Antibody Fv Mutants Against a RelE/ParE-Family Toxin

The target is a type II toxin-antitoxin system RelE/ParE family toxin from a Thermoproteota archaeon; the sequence shown may be one domain of it.

Target sequence: MNERPKFKLFATESFLKDLERVPKEVKRRIKQRIQEIREDPFREERVREYKNVFKTRIGDYRLAYRVEEDSIILIIVEKRGKIYEELKRRLKGH

Starting antibody, heavy and light variable domains, each chain numbered sequentially from its first residue: VH: EVQLLESGGGLVQPGGSLRLTCATSGFHEVPLGMSWVRQAPGKGLEWVSSYDRFEGDTYYADSVKGRFTISRDNSKSTLSLHMNSLRAEDSALYFCAKPDEELFDNYFFDSWGQGTLVTVSS VL: DIQMTQSPSTLSASVGDRVTITCRASQSISSNLAWYQQKPGKAPKLLIYTASKLQSGVPSRFSGSGSGTEFTLTISSLQPDDFATYYCQHYYSNLLTFGQGTKVEIK

The structures described here, and every statement about binding, come from computation; nothing has been measured.

1. With heavy-chain phenylalanine 54 to leucine, glutamate 55 to valine, leucine 103 to isoleucine and aspartate 105 to leucine, the predicted hold of the binder on the target loosens. The starting antibody remains the working design. In it, Phe54 of the second heavy loop lies against the target's Leu19, Lys27, Ile30, Lys31 and Ile34, while Glu55 forms a salt bridge with the target's Lys31. In the third loop, Leu103 rests on the target's Leu9, and Asp105 only grazes Lys31. The mutant's modelled pose is too uncertain to assign new contacts. One likely cost is that valine, being uncharged, cannot form the salt bridge Glu55 made, but four replacements arrive together and none can be singled out.

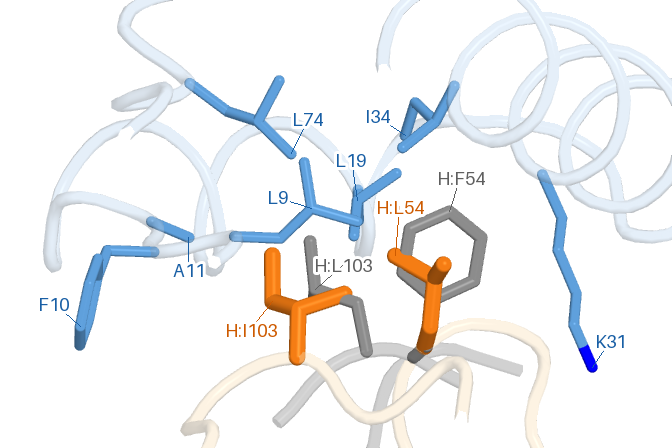
Heavy-chain replacements Phe54 to Leu and Leu103 to Ile, with the old side chains in gray, the new ones in orange and target residues including Leu9, Leu19, Lys31 and Ile34 in blue. In every panel, a dashed line is a polar contact in that particular model; the text goes by what most predictions agree on, which may be fewer bonds.

2. The binder with heavy-chain phenylalanine 104 to arginine is predicted to match the running best, so the working design stays as it is. Residue 104 belongs to the third heavy loop. Phenylalanine lies against the target's Gln35; arginine leaves that residue and makes only slight contact with the target's Lys31. Placing a positive charge near a lysine is not favorable chemistry, yet no penalty is predicted. Perhaps Phe104, with a single neighbor on the target in this pose, contributes little that could be lost.

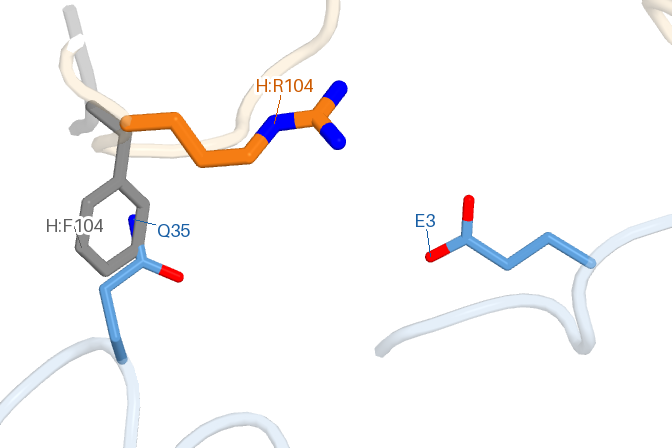
Heavy-chain Phe104 to Arg, with the old binder laid onto the new pose and the target's Glu3 and Gln35 drawn.

3. Variant leucine 103 to phenylalanine, in the third heavy loop, behaves in the predictions as a binder equivalent to the running best, and the working design is kept. Both side chains lie against the target's Leu9. Leucine and phenylalanine are both nonpolar, which probably explains why the exchange is tolerated: a greasy residue still meets a greasy residue. The larger aromatic ring brings no additional target neighbor and no predicted gain.

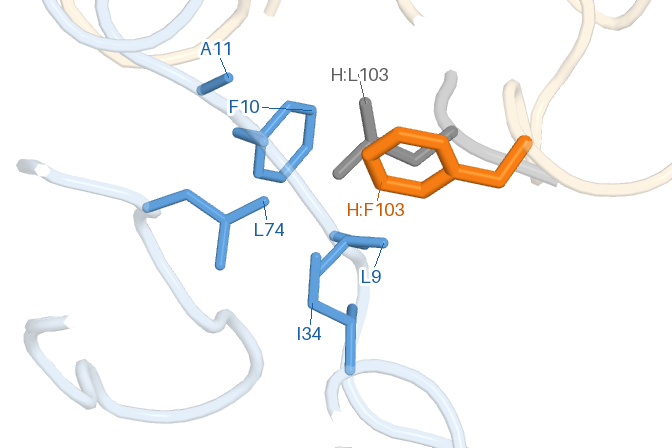
Heavy-chain Leu103 to Phe beside the target's Leu9, Phe10, Ala11, Ile34 and Leu74.

4. Here is the call for heavy-chain leucine 32 to tyrosine, glutamate 101 to leucine, leucine 103 to proline and aspartate 105 to isoleucine: predicted binding is down. The mutant is set aside. Before the change, Leu32 of the first loop touches the target's Leu16, Glu101 forms a salt bridge with the target's Arg38, Leu103 covers Leu9, and Asp105 lies at the edge of Lys31. The new pose is again too uncertain to say what replaces these contacts. Leucine at 101 has no charge to offer Arg38, a plausible part of the loss, though the four changes cannot be separated.

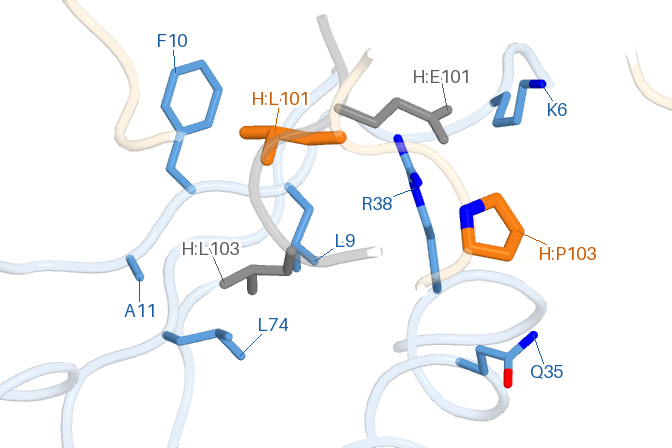
Heavy-chain Glu101 to Leu and Leu103 to Pro, with target residues including Leu9, Gln35 and Arg38.

5. With heavy-chain histidine 28 to glycine, the predicted hold of the binder on the target tightens, and this mutant becomes the working design. Residue 28 is in the first heavy loop, and neither histidine nor glycine keeps a steady contact with the target. The whole pose shifts instead. Glu102 now lies against the target's Lys8 and forms a salt bridge with Arg38, while Leu103 gains a backbone-to-backbone hydrogen bond with Leu9. In exchange, Phe54 leaves Lys27 and Ile30, and Glu101 gives up its salt bridge with Arg38. Glycine is smaller and more flexible than histidine, which may let the loop settle differently, but the contacts do not show why the change helps.

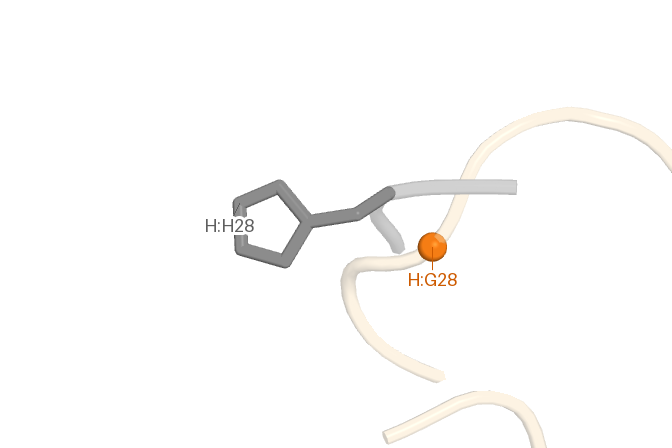
Heavy-chain His28 to Gly, with no target residue close enough to be drawn.

6. The binder with heavy-chain glutamate 29 to arginine is predicted to match the running best; the working design does not change. In the first heavy loop, Glu29 has only a marginal contact with the target's Ala11. Arginine reaches further, lying against the target's Phe10 and Ile73 and forming a salt bridge with Glu68. The charge now suits its acidic partner, yet this visible gain in contacts brings no predicted gain in binding. A new salt bridge may be largely offset by the cost of stripping water from both charged groups.

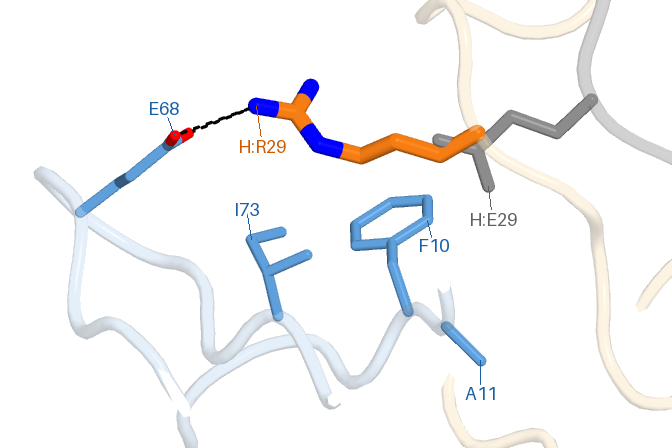
Heavy-chain Glu29 to Arg near the target's Phe10, Ala11, Glu68 and Ile73.

7. Variant glutamate 29 to arginine, valine 30 to threonine, arginine 53 to asparagine and aspartate 105 to glutamate, all in the heavy chain, behaves in the predictions as a binder equivalent to the running best. It is not carried forward. Arg29 again meets the target's Phe10, Ile73 and Glu68. Val30 had touched the target's Glu13; Thr30 hydrogen-bonds to Glu13, pairs its backbone with that of Ala11 and rests on Leu16. Asn53 keeps Arg53's contact with Leu16 but loses its salt bridge with Glu13, and Glu105 loses the one Asp105 had with Arg38. The shifted pose also brings Val2, Leu32 and Phe54 onto the target's Phe10, Leu9 and Lys27, while Asp57, Asn74 and Glu102 lose contacts with Lys24, Glu20 and Lys8. Gains and losses may simply cancel.

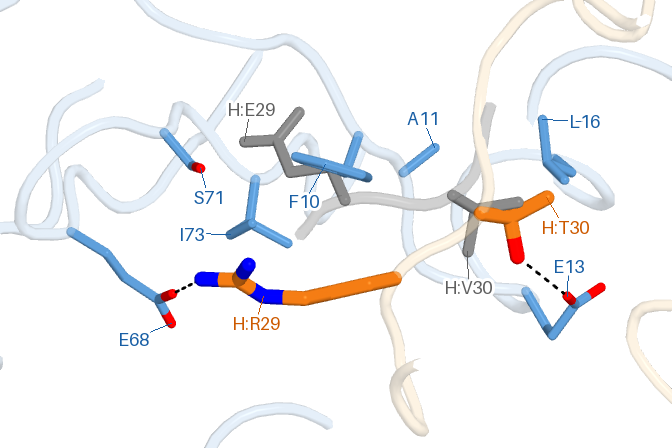
Heavy-chain Glu29 to Arg and Val30 to Thr, with the old binder laid onto the new pose and target residues including Phe10, Glu13, Leu16 and Glu68.

8. Here is the call for heavy-chain glutamate 29 to arginine, valine 30 to threonine, aspartate 100 to isoleucine and glutamate 101 to proline: predicted binding is up, by a large margin. All four replacements enter the working design. Arg29 lies against the target's Phe10 and forms a salt bridge with Glu68; Thr30 touches Glu13, as valine did, and adds Leu16. Ile100, like Asp100, has no steady target contact, and Pro101 covers Phe10 much as Glu101 did. Phe54 regains Lys27, both by side-chain contact and by a backbone hydrogen bond, whereas Glu102 loses its salt bridge with Arg38. Proline may stiffen the third loop, but the contacts do not account for so large a gain, and the credit belongs to the set.

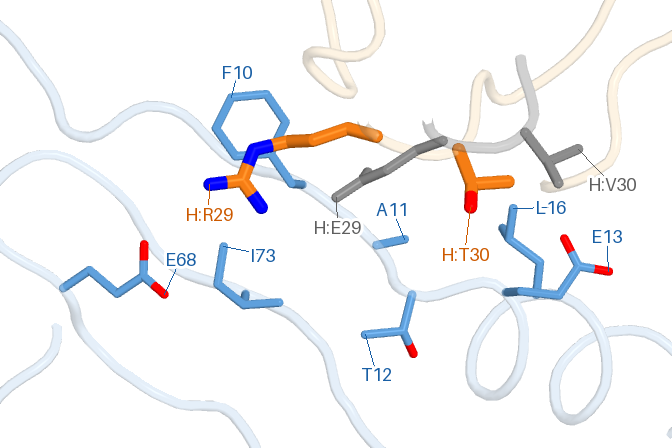
Heavy-chain Glu29 to Arg and Val30 to Thr, with target residues including Phe10, Glu13, Leu16 and Glu68.

9. With heavy-chain glutamate 55 to aspartate, aspartate 57 to lysine and leucine 103 to aspartate, plus light-chain asparagine 94 to lysine, the predicted hold of the binder on the target loosens greatly. The working design stands. Asp55 loses Glu55's salt bridge with the target's Lys31 and backbone hydrogen bond to Lys27. Lys57 cannot replace Asp57's salt bridge with Lys24. Leu103 had lain against Leu9 and Leu74, with a backbone pairing to Leu9; Asp103 turns to Gln35 instead. Light-chain residue 94 has no steady target contact in either form. The pose also shifts, with contacts gained and lost elsewhere. A charged residue is a poor substitute for leucine against a nonpolar patch, which probably contributes, though the four effects are not separated.

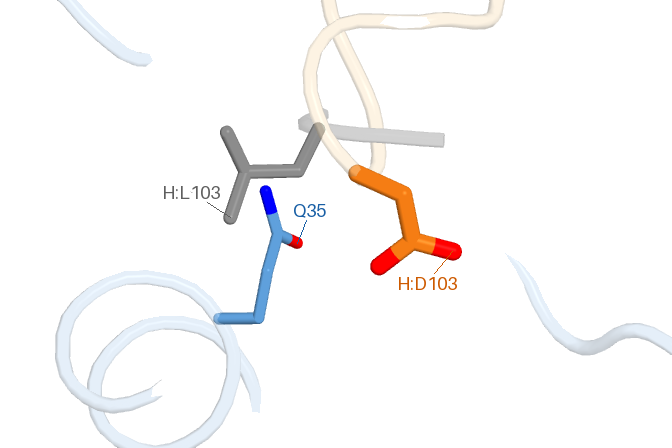
Heavy-chain Leu103 to Asp, with the old binder laid onto the new pose and the target's Gln35 drawn.

10. The binder with heavy-chain phenylalanine 108 to tyrosine is predicted to match the running best, and the working design is retained. Although residue 108 is in the third heavy loop, neither side chain has a steady contact with the target. Tyrosine keeps the aromatic ring and adds one hydroxyl group. With no target partner for that group, a flat result is unsurprising.

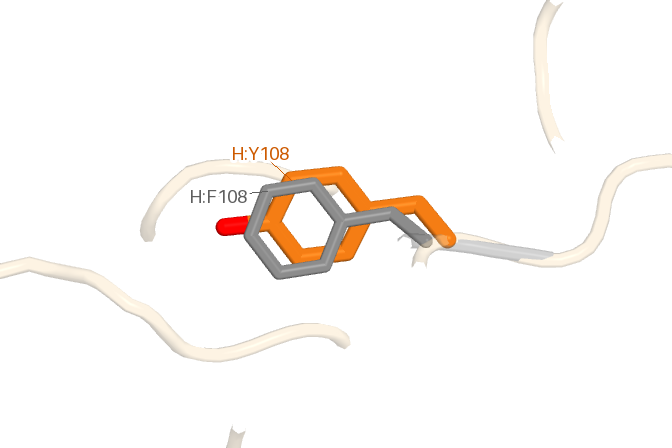
Heavy-chain Phe108 to Tyr, with no target residue close enough to be drawn.

11. Variant glycine 56 to arginine, in the second heavy loop, behaves in the predictions as a compromised binder and is not adopted. Gly56 sits at the margin of the target's Lys27. The arginine side chain lies against the target's Glu20 and hydrogen-bonds to its backbone, while neighboring Phe54 loses its side-chain contact with Lys27. The new contacts evidently do not pay for the change. A likely reason is that a long, positively charged side chain is poorly suited to a spot beside a lysine.

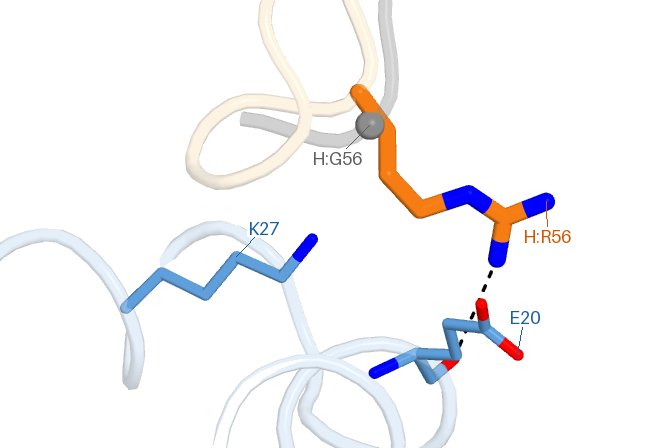
Heavy-chain Gly56 to Arg beside the target's Glu20 and Lys27.

12. Here is the call for light-chain leucine 96 to proline: predicted binding is flat. The working design continues unaltered. Residue 96 lies in the third light loop, and neither leucine nor proline holds a steady contact with the target. The one recorded difference is in the heavy chain, where Phe104 no longer touches the target's Ile34. The replacement's distance from the target probably explains its small effect.

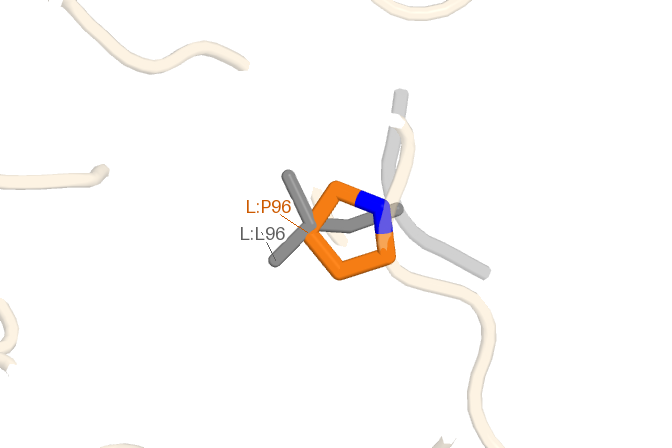
Light-chain Leu96 to Pro, with no target residue close enough to be drawn.

13. With heavy-chain arginine 53 to proline and leucine 103 to aspartate, plus light-chain serine 31 to asparagine and lysine 53 to arginine, the predicted hold of the binder on the target loosens. The mutant is dropped. Heavy-chain Pro53 still covers the target's Leu16 but cannot form Arg53's salt bridge with Glu13. Asp103 abandons Leu9 and Leu74 for a slight contact with Arg38. In the light chain, residue 31 stays clear of the target and Arg53 merely brushes Glu3. The pose shifts, and new contacts from Arg29 and Thr30 accompany losses at Phe54, Glu102 and Phe104. Losing a charge pair and a nonpolar contact together is a plausible cause, without showing which matters more.

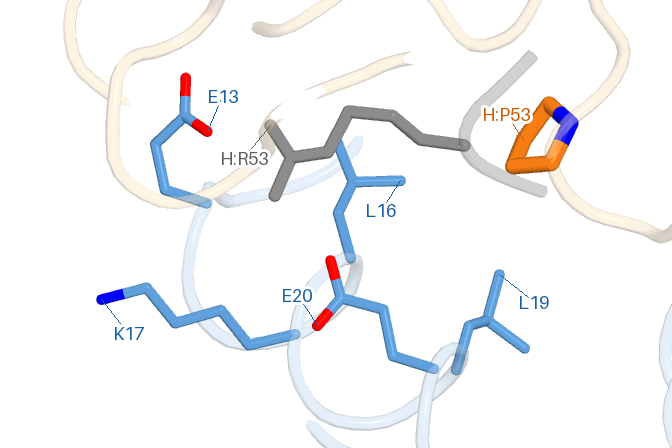
Heavy-chain Arg53 to Pro near the target's Glu13, Leu16, Lys17, Leu19 and Glu20.

14. The binder with heavy-chain glutamate 55 to aspartate is predicted to match the running best; the working design keeps its glutamate. Glu55 forms a salt bridge with the target's Lys31 and a backbone hydrogen bond to Lys27. Asp55 keeps neither, touching Lys24 and Lys27 only lightly, and Phe54 loses its side-chain contact with Lys27. Aspartate is shorter but still negative, so a general attraction to these lysines may survive without the specific contacts.

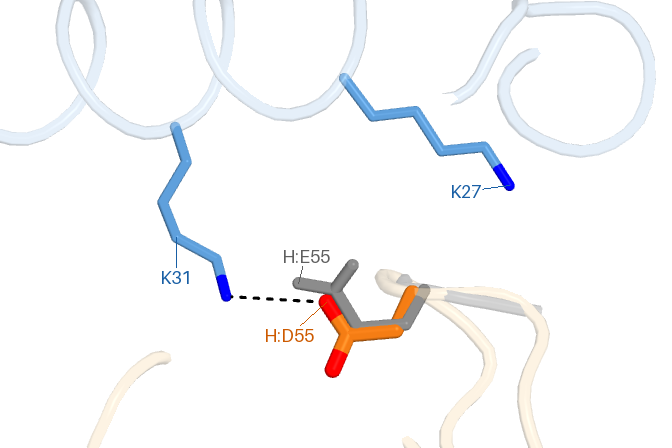
Heavy-chain Glu55 to Asp beside the target's Lys27 and Lys31.

15. Variant aspartate 57 to glycine, in the second heavy loop, behaves in the predictions as a binder equivalent to the running best, which remains in place. Asp57 forms a salt bridge with the target's Lys24; glycine, with no side chain, has no steady contact there. Phe54 also loses its contact with Lys27. The flat result suggests that this salt bridge, probably weakened by competition with water, adds little.

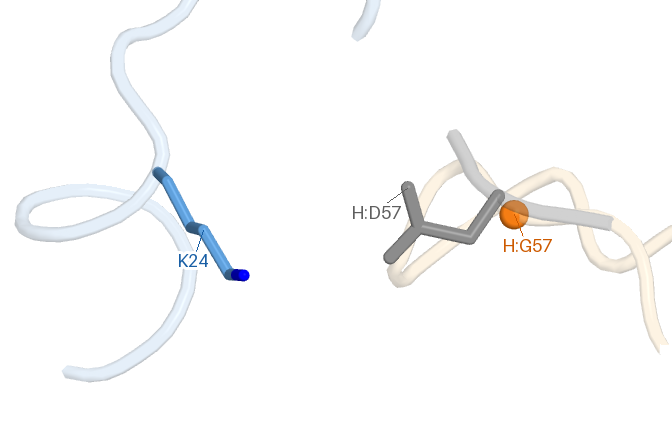
Heavy-chain Asp57 to Gly near the target's Lys24.

16. Here is the call for heavy-chain threonine 30 to alanine, proline 101 to valine, glutamate 102 to arginine and phenylalanine 104 to tryptophan: predicted binding is down. None of the four is carried forward. Ala30 keeps the target's Glu13 but loses Leu16, and Val101 still covers Phe10. Glu102 had rested on Lys8 and Phe10; Arg102 stays on Lys8, like charge against like. Trp104 keeps Leu9, Lys31 and Ile34 but gives up Gln35, and Phe54 loses Lys27. The repulsion at Lys8 is a reasonable suspect, though the combination does not isolate it.

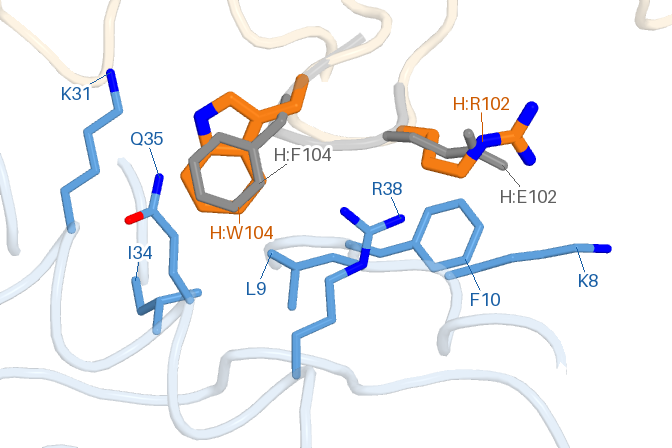
Heavy-chain Phe104 to Trp and Glu102 to Arg, with target residues including Lys8, Leu9, Lys31 and Ile34.

17. With heavy-chain phenylalanine 104 to leucine, the predicted hold of the binder on the target loosens, and the working design is left intact. Phe104 now lies against the target's Leu9, Lys31, Ile34 and Gln35, a fuller set than in the starting antibody. Leucine keeps all but Ile34, and Phe54 loses its backbone hydrogen bond to Lys27. Leucine is nonpolar too, but smaller and without an aromatic ring, so it probably fills this site less well.

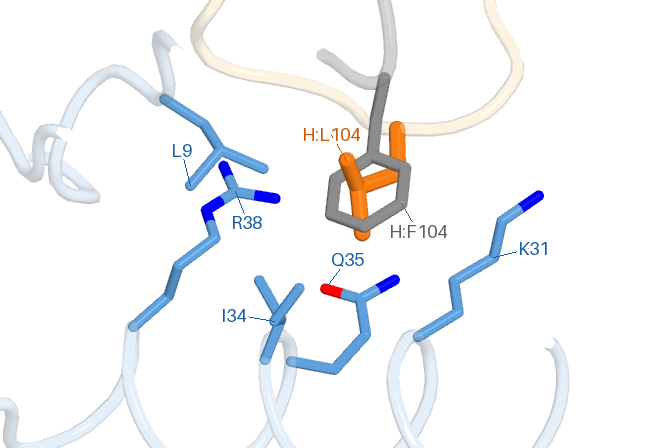
Heavy-chain Phe104 to Leu among the target's Leu9, Lys31, Ile34, Gln35 and Arg38.

The best design overall is the mutant from paragraph 8, which carries Gly28, Arg29, Thr30, Ile100 and Pro101 in the heavy chain. It is predicted to bind far better than the starting antibody, through an interface modelled with moderate confidence.

Final antibody, heavy and light variable domains: VH: EVQLLESGGGLVQPGGSLRLTCATSGFGRTPLGMSWVRQAPGKGLEWVSSYDRFEGDTYYADSVKGRFTISRDNSKSTLSLHMNSLRAEDSALYFCAKPIPELFDNYFFDSWGQGTLVTVSS VL: DIQMTQSPSTLSASVGDRVTITCRASQSISSNLAWYQQKPGKAPKLLIYTASKLQSGVPSRFSGSGSGTEFTLTISSLQPDDFATYYCQHYYSNLLTFGQGTKVEIK

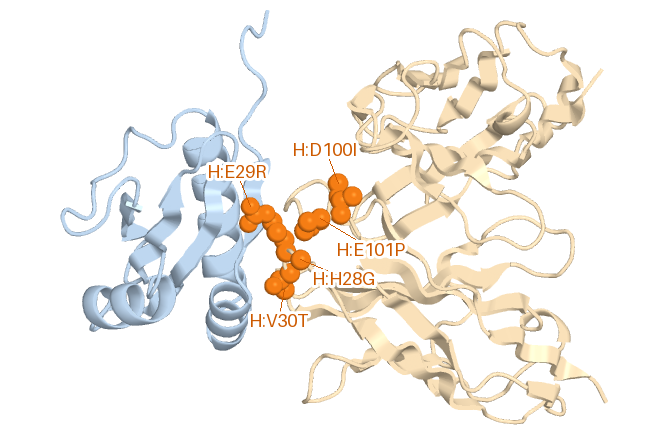
The whole final complex, with the target in pale blue, the binder in pale orange and the side chains that differ from the start as orange spheres.

What this target wants, as far as the predictions show, is a heavy chain that sets nonpolar side chains against its greasy patches and matches charge around them. Position 103 favors a nonpolar residue against Leu9 and Leu74: phenylalanine is tolerated in the starting antibody, while aspartate appears only in losing combinations. Position 104 favors phenylalanine once it reaches Leu9, Lys31, Ile34 and Gln35. Leucine alone is worse there, and the earlier tolerance of arginine belongs to a pose with fewer contacts. Phe54 is worth keeping across Leu19, Lys27, Lys31 and Ile34, though it was tested only within a group.

Among the charged positions, Arg29 suits Glu68 but is neutral alone, and its place in the large gain is shared with Thr30, Ile100 and Pro101. Arg53 pairs with Glu13, and its loss is unresolved because it was replaced only in combinations. Near the target's lysines, acidic residues at 55, 57 and 102 make sensible partners, yet shortening Glu55 or removing Asp57's side chain costs nothing predicted. The predictions advise more caution about positive charge there: arginine at 56 is worse alone, and lysine at 57 and arginine at 102 occur in losing groups.

Glycine at 28 helps without touching the target, so a loop's shape may matter as much as its contacts. The light chain has no steady contact in the final model, and its one isolated replacement is neutral, so the predictions favor spending effort on the heavy loops first.